Side-chain edits in an antibody Fv against a NifU domain protein

The target was the NIF system FeS cluster assembly NifU C-terminal domain-containing protein.

Target sequence, possibly a single domain (residues written without a prefix): MTSEELKEKVLNALDEIRPFLQSDGGDISLLSIEDDKLVKVQLQGACVGCSVNQMTLKSGVEMTIKKHAPQIEKVINIEA

Starting Fv (heavy chain H: and light chain L:, each numbered sequentially): VH: QITLKESGPTLVKPTQTLTLTCTFSGFSLSTQGIHVSWIRQPPGKALEWLASIMSRGVKEYNPSLKSRLTVTKDTSKNQVVLTMTNMDPVDTATYYCARGELLPLDYWGQGTLVTVSS VL: DIQMTQSPSSLSTSVGDRVTITCRASQDINRFFAWYQQKPGKAPKLLIYDATSLQSGVASRFSGSGSGTDFTFTISSLQPEDVATYFCQQSMEYPETFGQGTKLEIK

In silico complex, binder last:
Amino acid sequence: MTSEELKEKVLNALDEIRPFLQSDGGDISLLSIEDDKLVKVQLQGACVGCSVNQMTLKSGVEMTIKKHAPQIEKVINIEA
Amino acid sequence: QITLKESGPTLVKPTQTLTLTCTFSGFSLSTQGIHVSWIRQPPGKALEWLASIMSRGVKEYNPSLKSRLTVTKDTSKNQVVLTMTNMDPVDTATYYCARGELLPLDYWGQGTLVTVSS
Amino acid sequence: DIQMTQSPSSLSTSVGDRVTITCRASQDINRFFAWYQQKPGKAPKLLIYDATSLQSGVASRFSGSGSGTDFTFTISSLQPEDVATYFCQQSMEYPETFGQGTKLEIK
């Protein structure tokens, strides 16, 4: 699998998650994929109720990314 | 209104290639997070996932059948096409296409029975 | 591959009864889990997603519970129109896999 193919799979996972976030006024973007194993994302949006939802969604984000791209070992959120 | 419909032959002979077309309306496969999946069900048996194609063109195949399957999309025609080579009588099943968005398969076609027989 | 094992394989009960169907995954699938209803000659219909969430337009007598490996589907008061086969599905990893089904009949 090429790095470009891996990126497309990760972006597809984020596409599956993004509508959930947008319904609550949030968003997510891909910052980088490092060494084909580490995905850095940034969760965005209004904060009312966000910390609990962000923690739950972070776990769901990692599982969804690993479903589409099983070689990914870790997903981290980079706070703005 | 979201609809999907399978079309293609209902009878094929062993070793032939099956081509099924899923024609859909009420959504675009270009919409982020949407995918179309092919699922089959042998008479009286469990559903078996075959393949999925996503809006970004990412494809996933059931590994037990991957050498026999190809899925493609034609966004200008609102169609997804499944090709399955080297058909055998054990492949007799109802073939469904279905849509998922954020969730598991929430809209299904009516299905088409494909019989594989001499 | 993740195996999904349903119990029971068939069930016959009376209108108004509480119905319980279980599904076990061969490994932890968190809440990447759904229940479907399939009536004879028809495509499956999604009832429950994310293990516990009721799909829009689905009657409130249907419910799901569980996470991880053990999942339960409940009909609180069986109605005549609920005669169908019910399937569970995992969507945590490819290949996505389904349970063998539970055929529900009314006495």

All structures and outcomes described here came from computation, not from experimental measurement.

1. Carrying L:F32I + L:Y94D, the binder was predicted to interact with the target far more weakly than the parent sequence, here the starting Fv. L:F32 in CDR-L1 had rested against M63, and L:Y94 in CDR-L3 against K67. The edits replaced these aromatic rings with a branched aliphatic group and a short acid, plausibly removing useful packing surface. The mutant could not be placed reliably on the target, and neither edit was kept.

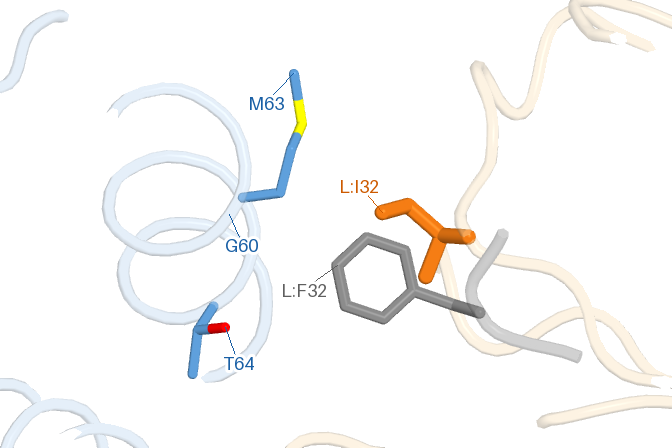
L:F32I beside target G60, M63 and T64, with the old side chain in gray, the new one in orange and target residues in blue. Throughout, dashed lines are the polar contacts of just the one model drawn; the text goes by what most predictions agree on, which may be fewer bonds.

2. L:N30R versus the parent sequence: predicted binding was weaker. The small, neutral asparagine in CDR-L1 had lain against M63. A long, charged arginine may have been a poor neighbor for that methionine, although no dependable model of the new contacts emerged. Asparagine was retained.

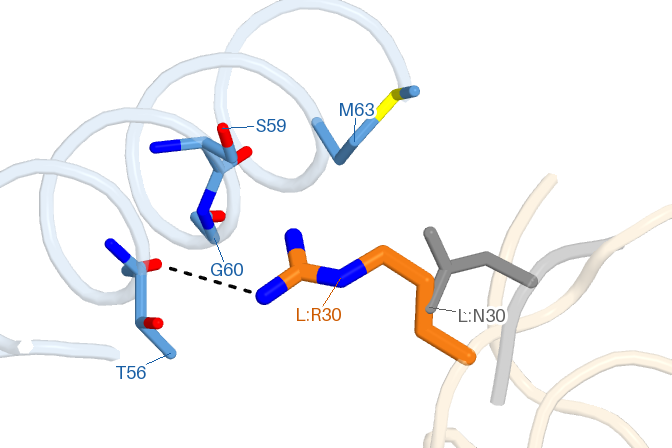
L:N30R with target T56, S59, G60 and M63.

3. For H:G33R + H:V58W, the prediction was greatly reduced binding. H:G33 in CDR-H1 had only grazed D15 and E16, while H:V58 in CDR-H2 had packed against E8 and K9. Both replacements added considerable bulk facing a target helix, so crowding was a reasonable inference. The bound arrangement was uncertain, however, and neither edit was tested alone. Both were discarded.

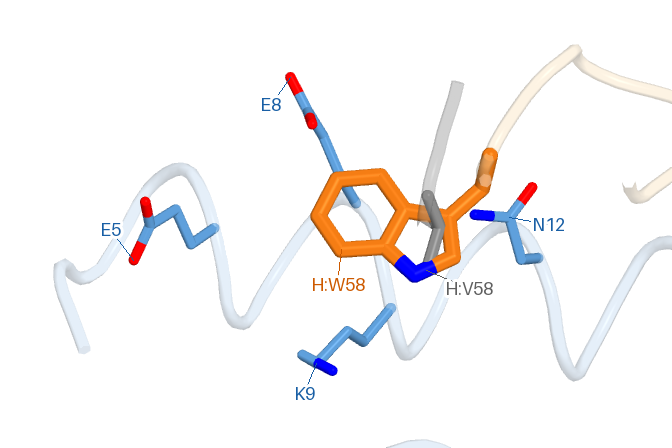
H:V58W with target E5, E8, K9 and N12.

4. With H:E60D + L:S91E, the binder formed a weaker modelled interaction than the parent sequence did. H:E60 in CDR-H2 had made a salt bridge to K9, and L:S91 in CDR-L3 a backbone hydrogen bond to K67. Aspartate kept the charge but may have lacked the reach, while the larger glutamate may have disturbed the light-chain loop. The mutant's position was unresolved, the effects could not be separated, and the pair was dropped.

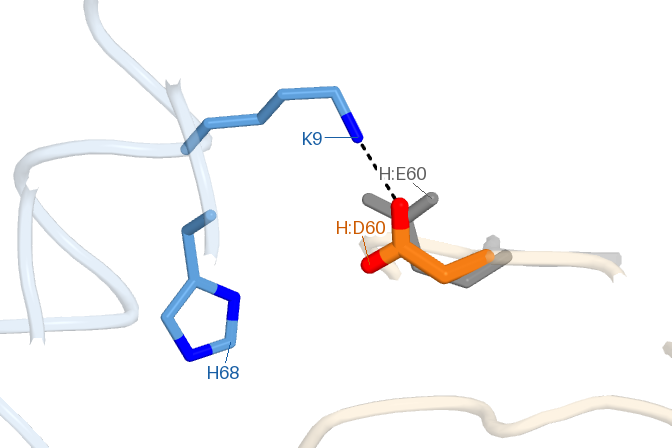
H:E60D with target K9 and H68.

5. L:Y94D alone, compared with the parent sequence, gave far weaker computed binding. Tyrosine had offered a broad ring for K67 to lie against. Aspartate might in principle attract a lysine, but no convincing complex was obtained, suggesting that charge could not substitute for that packing. The edit was rejected. It was sufficient to account for a large loss in mutant 1, leaving the effect of L:F32I unknown.

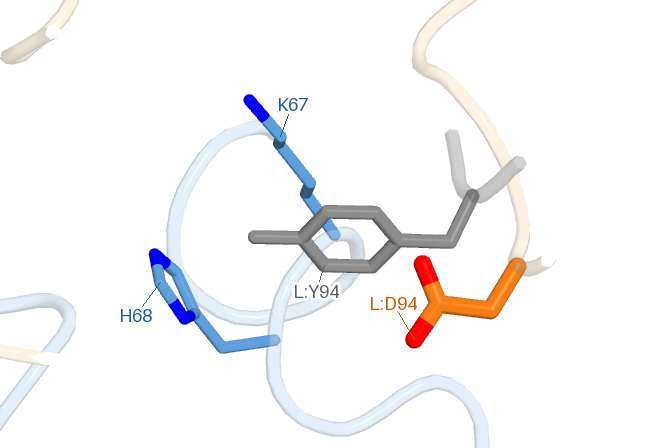
L:Y94D with target K67 and H68.

6. When H:Q32H was examined, the prediction was a large reduction in binding. This CDR-H1 glutamine had packed against D15 and hydrogen-bonded to R18. Histidine can also form hydrogen bonds, but its rigid ring may not have reached the position of the flexible side chain's amide. No trustworthy bound structure was available to check this, and glutamine stayed.

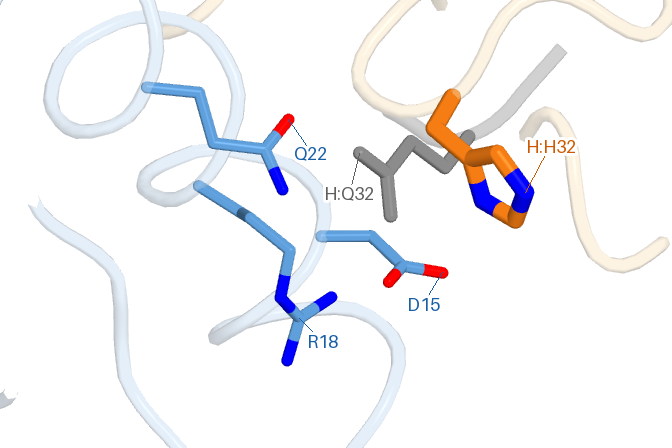
H:Q32H with target D15, R18 and Q22.

7. Bearing H:R56F + L:Y94Q, the binder was expected to hold the target far more weakly than the parent sequence. H:R56 in CDR-H2 had formed salt bridges with E8 and D15 while lying along L11 and N12. Phenylalanine could not pair with those acids, and glutamine removed the ring beside K67. Either edit could have contributed, and the mutant had no well-defined binding geometry. Neither went forward.

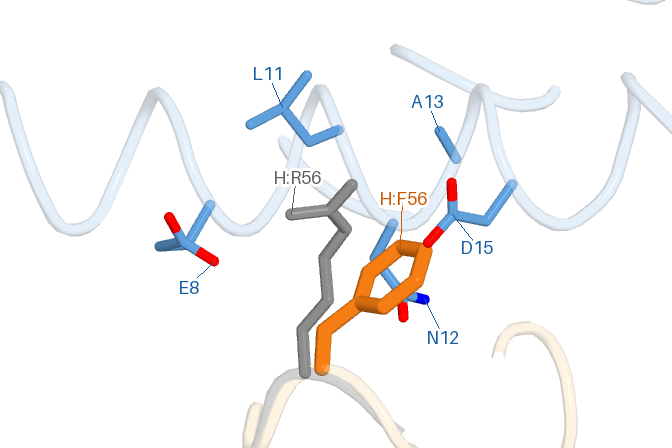
H:R56F, laid onto the earlier design's pose, with target E8, L11, N12 and D15.

8. L:-chain unchanged, H:L102I versus the parent sequence gave weaker predicted binding. The CDR-H3 leucine had packed against F20. Isoleucine is similarly hydrophobic but branches closer to the backbone, a shape that may have fitted this version of the loop less well. Its contacts could not be assigned with confidence, and leucine was kept.

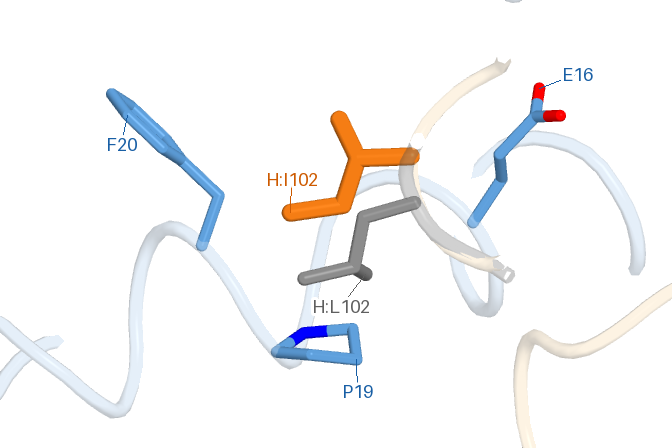
H:L102I with target E16, P19 and F20.

9. For H:E101D, the prediction was greatly enhanced binding. The CDR-H3 glutamate had only brushed E16, and the aspartate only brushed F20, so direct contacts did not explain the gain. Elsewhere, H:L103 came to pack against F20 and L:Y94 against target H68. Shortening the acid may have eased repulsion from E16 or let the loop settle differently. This mutant became the parent sequence.

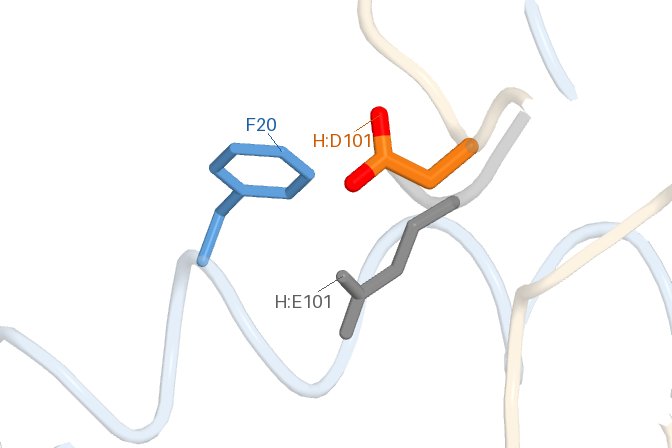
H:E101D with target F20.

10. Carrying H:R56S + H:D101Y, the binder formed a far weaker computed interaction than the new parent sequence. Serine had neither the charge to pair with E8 and D15 nor the length to reproduce arginine's packing along the helix. Tyrosine put a large ring where H:D101 had scarcely met F20. The complex could not be modelled reliably, and this comparison did not apportion the loss. Both edits were set aside.

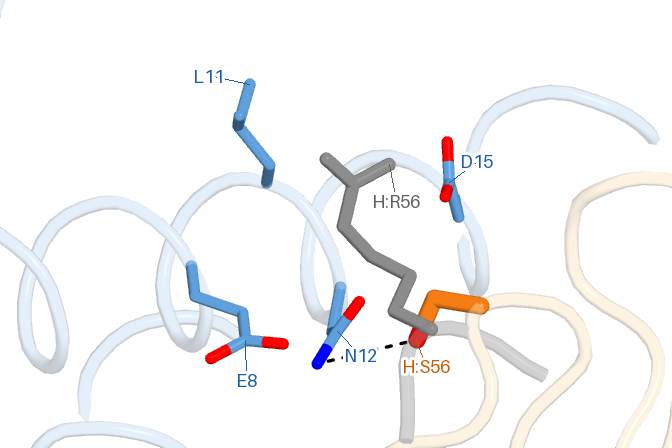
H:R56S with target E8, L11, N12 and D15.

11. L:Y94F versus the parent sequence: predicted binding was about equivalent. Phenylalanine packed against target K67 and H68 just as tyrosine had. Taken with the large loss for aspartate in mutant 5, this suggested that the ring did the useful work and the hydroxyl was dispensable. The parent sequence kept its tyrosine.

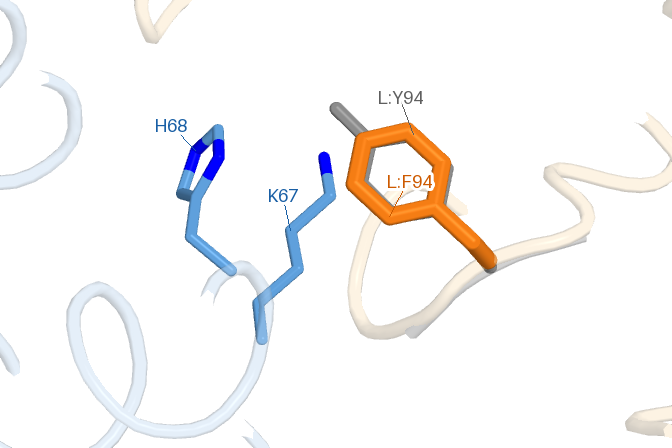
L:Y94F with target K67 and H68.

12. Examined on its own, H:R56S was predicted to reduce binding greatly. The mutant had no credible placement on the target, but the edit removed the side chain that had bridged E8 and D15 and packed against L11, N12 and D15. These residues lie along one face of a helix, which a long, positively charged arginine appeared well suited to span. The edit was rejected, and it showed that a large loss like that of mutant 10 did not require H:D101Y.

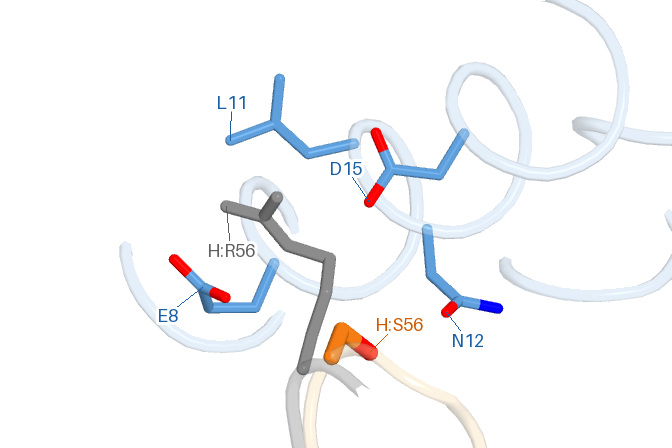
H:R56S, laid onto the earlier design's pose, with target E8, L11, N12 and D15.

13. With H:M54Y, the binder formed a stronger modelled interaction than the parent sequence did. Methionine in CDR-H2 had packed against N12, whereas tyrosine also reached target E16 and H68. Its broad ring and polar tip plausibly suited this polar surface better. H:L102 gained a backbone hydrogen bond to E16, H:V58 exchanged packing against K9 for N12, and L:Y94 lost its contact with H68. The edit was carried forward.

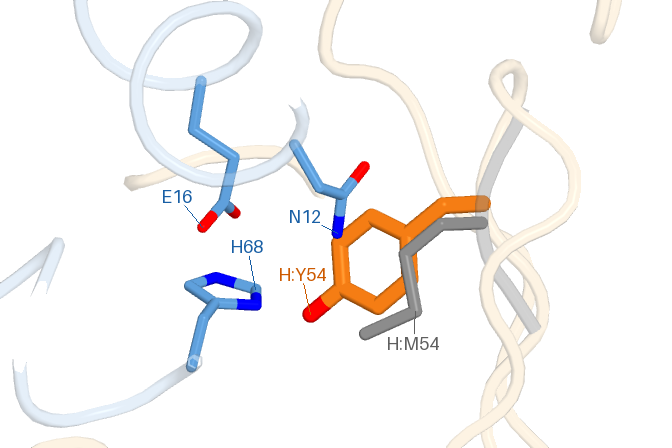
H:M54Y with target N12, E16 and H68.

14. H:L102I, compared with the updated parent sequence, gave about equivalent computed binding. Isoleucine preserved the backbone hydrogen bond and packing with E16, but lay against I17 in place of F20 and T64. H:L103 also lost contact with F20. The same edit had been unfavorable in mutant 8, so its effect apparently depended on the background, which now included H:E101D and H:M54Y. Leucine remained.

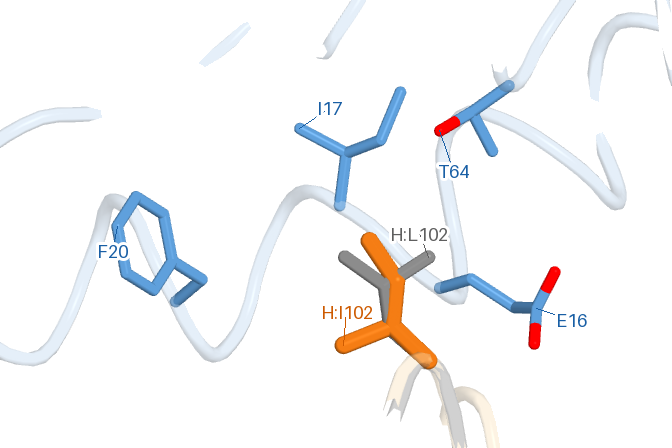
H:L102I with target E16, I17, F20 and T64.

15. For H:P104A + L:M92F, the prediction was enhanced binding. Neither proline nor alanine at the CDR-H3 position made a persistent target contact, and in CDR-L3 phenylalanine packed against M63 as methionine had. The ring may have offered M63 a firmer surface, or removing proline may have relaxed the heavy-chain loop. Neither edit was isolated, so the gain belonged to the pair, and both entered the parent sequence.

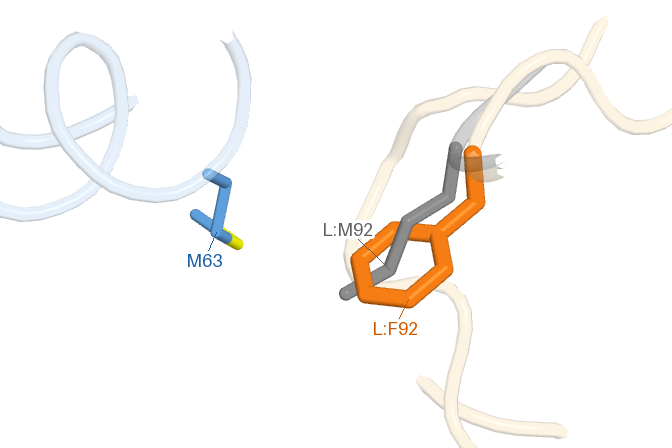
L:M92F with target M63.

16. Bearing L:Y94N + L:E96R, the binder was predicted to interact far more weakly than the parent sequence. Both CDR-L3 residues had engaged K67, the tyrosine by packing and the glutamate through a salt bridge. The edits removed the ring and reversed the charge, probably making the site inhospitable to lysine. No reliable complex emerged, and the share due to each edit was unknown. Neither was kept.

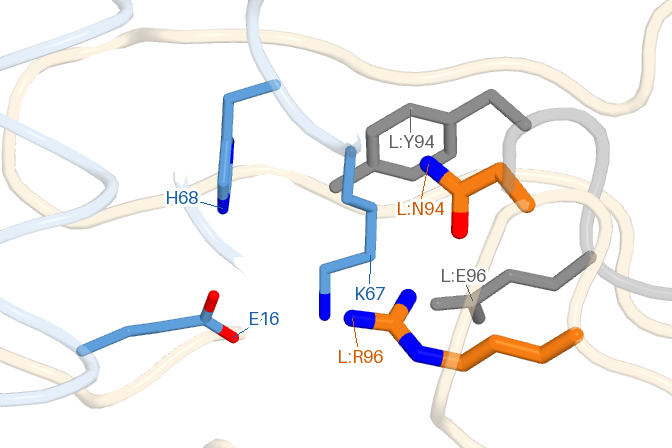
L:Y94N + L:E96R with target E16, K67 and H68.

17. H:L102T versus the parent sequence: modelled binding was weaker. Threonine retained the backbone hydrogen bond to E16 and packing against E16 and F20, but no longer reached T64. Isoleucine had also lost T64 in mutant 14 without an evident penalty, although it had gained I17. A smaller, more polar side chain with no compensating contact was therefore the likelier explanation. Leucine was retained.

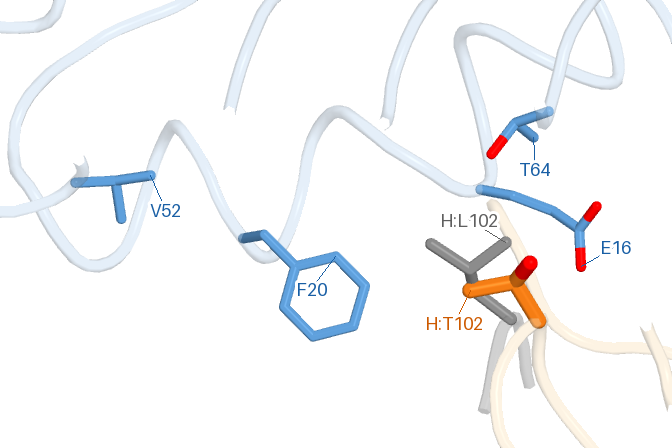
H:L102T with target E16, F20, V52 and T64.

18. When H:L103W was examined, the prediction was essentially unchanged binding. Leucine in CDR-H3 had packed against F20 and N53, whereas tryptophan kept only F20. The position seemed to tolerate a larger hydrophobic group without profiting from it, and the edit was not adopted.

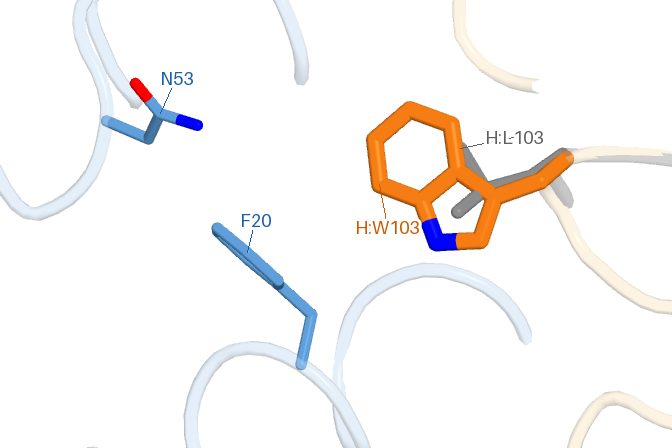
H:L103W with target F20 and N53.

The best design in the series was mutant 15, which carried H:M54Y + H:E101D + H:P104A + L:M92F. It ranked far above the starting Fv in predicted binding, and its interface was modelled with confidence.

Final sequence: VH: QITLKESGPTLVKPTQTLTLTCTFSGFSLSTQGIHVSWIRQPPGKALEWLASIYSRGVKEYNPSLKSRLTVTKDTSKNQVVLTMTNMDPVDTATYYCARGDLLALDYWGQGTLVTVSS VL: DIQMTQSPSSLSTSVGDRVTITCRASQDINRFFAWYQQKPGKAPKLLIYDATSLQSGVASRFSGSGSGTDFTFTISSLQPEDVATYFCQQSFEYPETFGQGTKLEIK

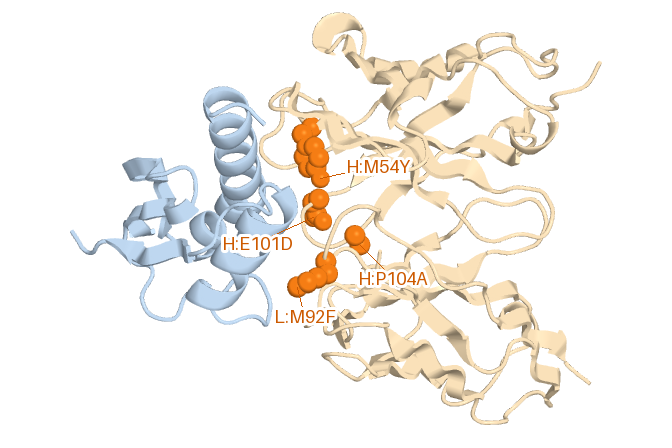
The whole final complex, with the target in pale blue, the binder in pale orange and the side chains that differ from the start as orange spheres.

Along the target's helical surface from E8 to R18, the predictions favored long, complementary polar side chains on the heavy chain. The clearest cases were H:R56, pairing with E8 and D15, and H:Q32, hydrogen-bonding to R18. H:Y54 was preferred to methionine against N12, E16 and H68. The compact H:V58 and the H:E60 salt bridge to K9 completed this patch, although each was varied only alongside another edit. In CDR-H3, the predictions favored the shorter acid H:D101, despite its scant direct contact, and hydrophobic bulk at H:L102 near F20. Leucine and tryptophan served about equally at H:103.

On the light chain, the favored design surrounded M63 with L:N30 and the aromatic L:F32 and L:F92, the last supported only jointly with H:A104. It held K67 through a backbone hydrogen bond from L:S91, the negative charge of L:E96 and a ring at L:94, either tyrosine or phenylalanine. L:R31, L:D50, L:T52 and L:S53 met the target loop at N53 and Q54, but their preferences were untested.

The predictions argued against serine at H:56, histidine at H:32, threonine at H:102, arginine at L:30 and aspartate at L:94. On the less direct evidence of paired edits, they also disfavored added bulk at H:33 and H:58, and a positive charge facing K67.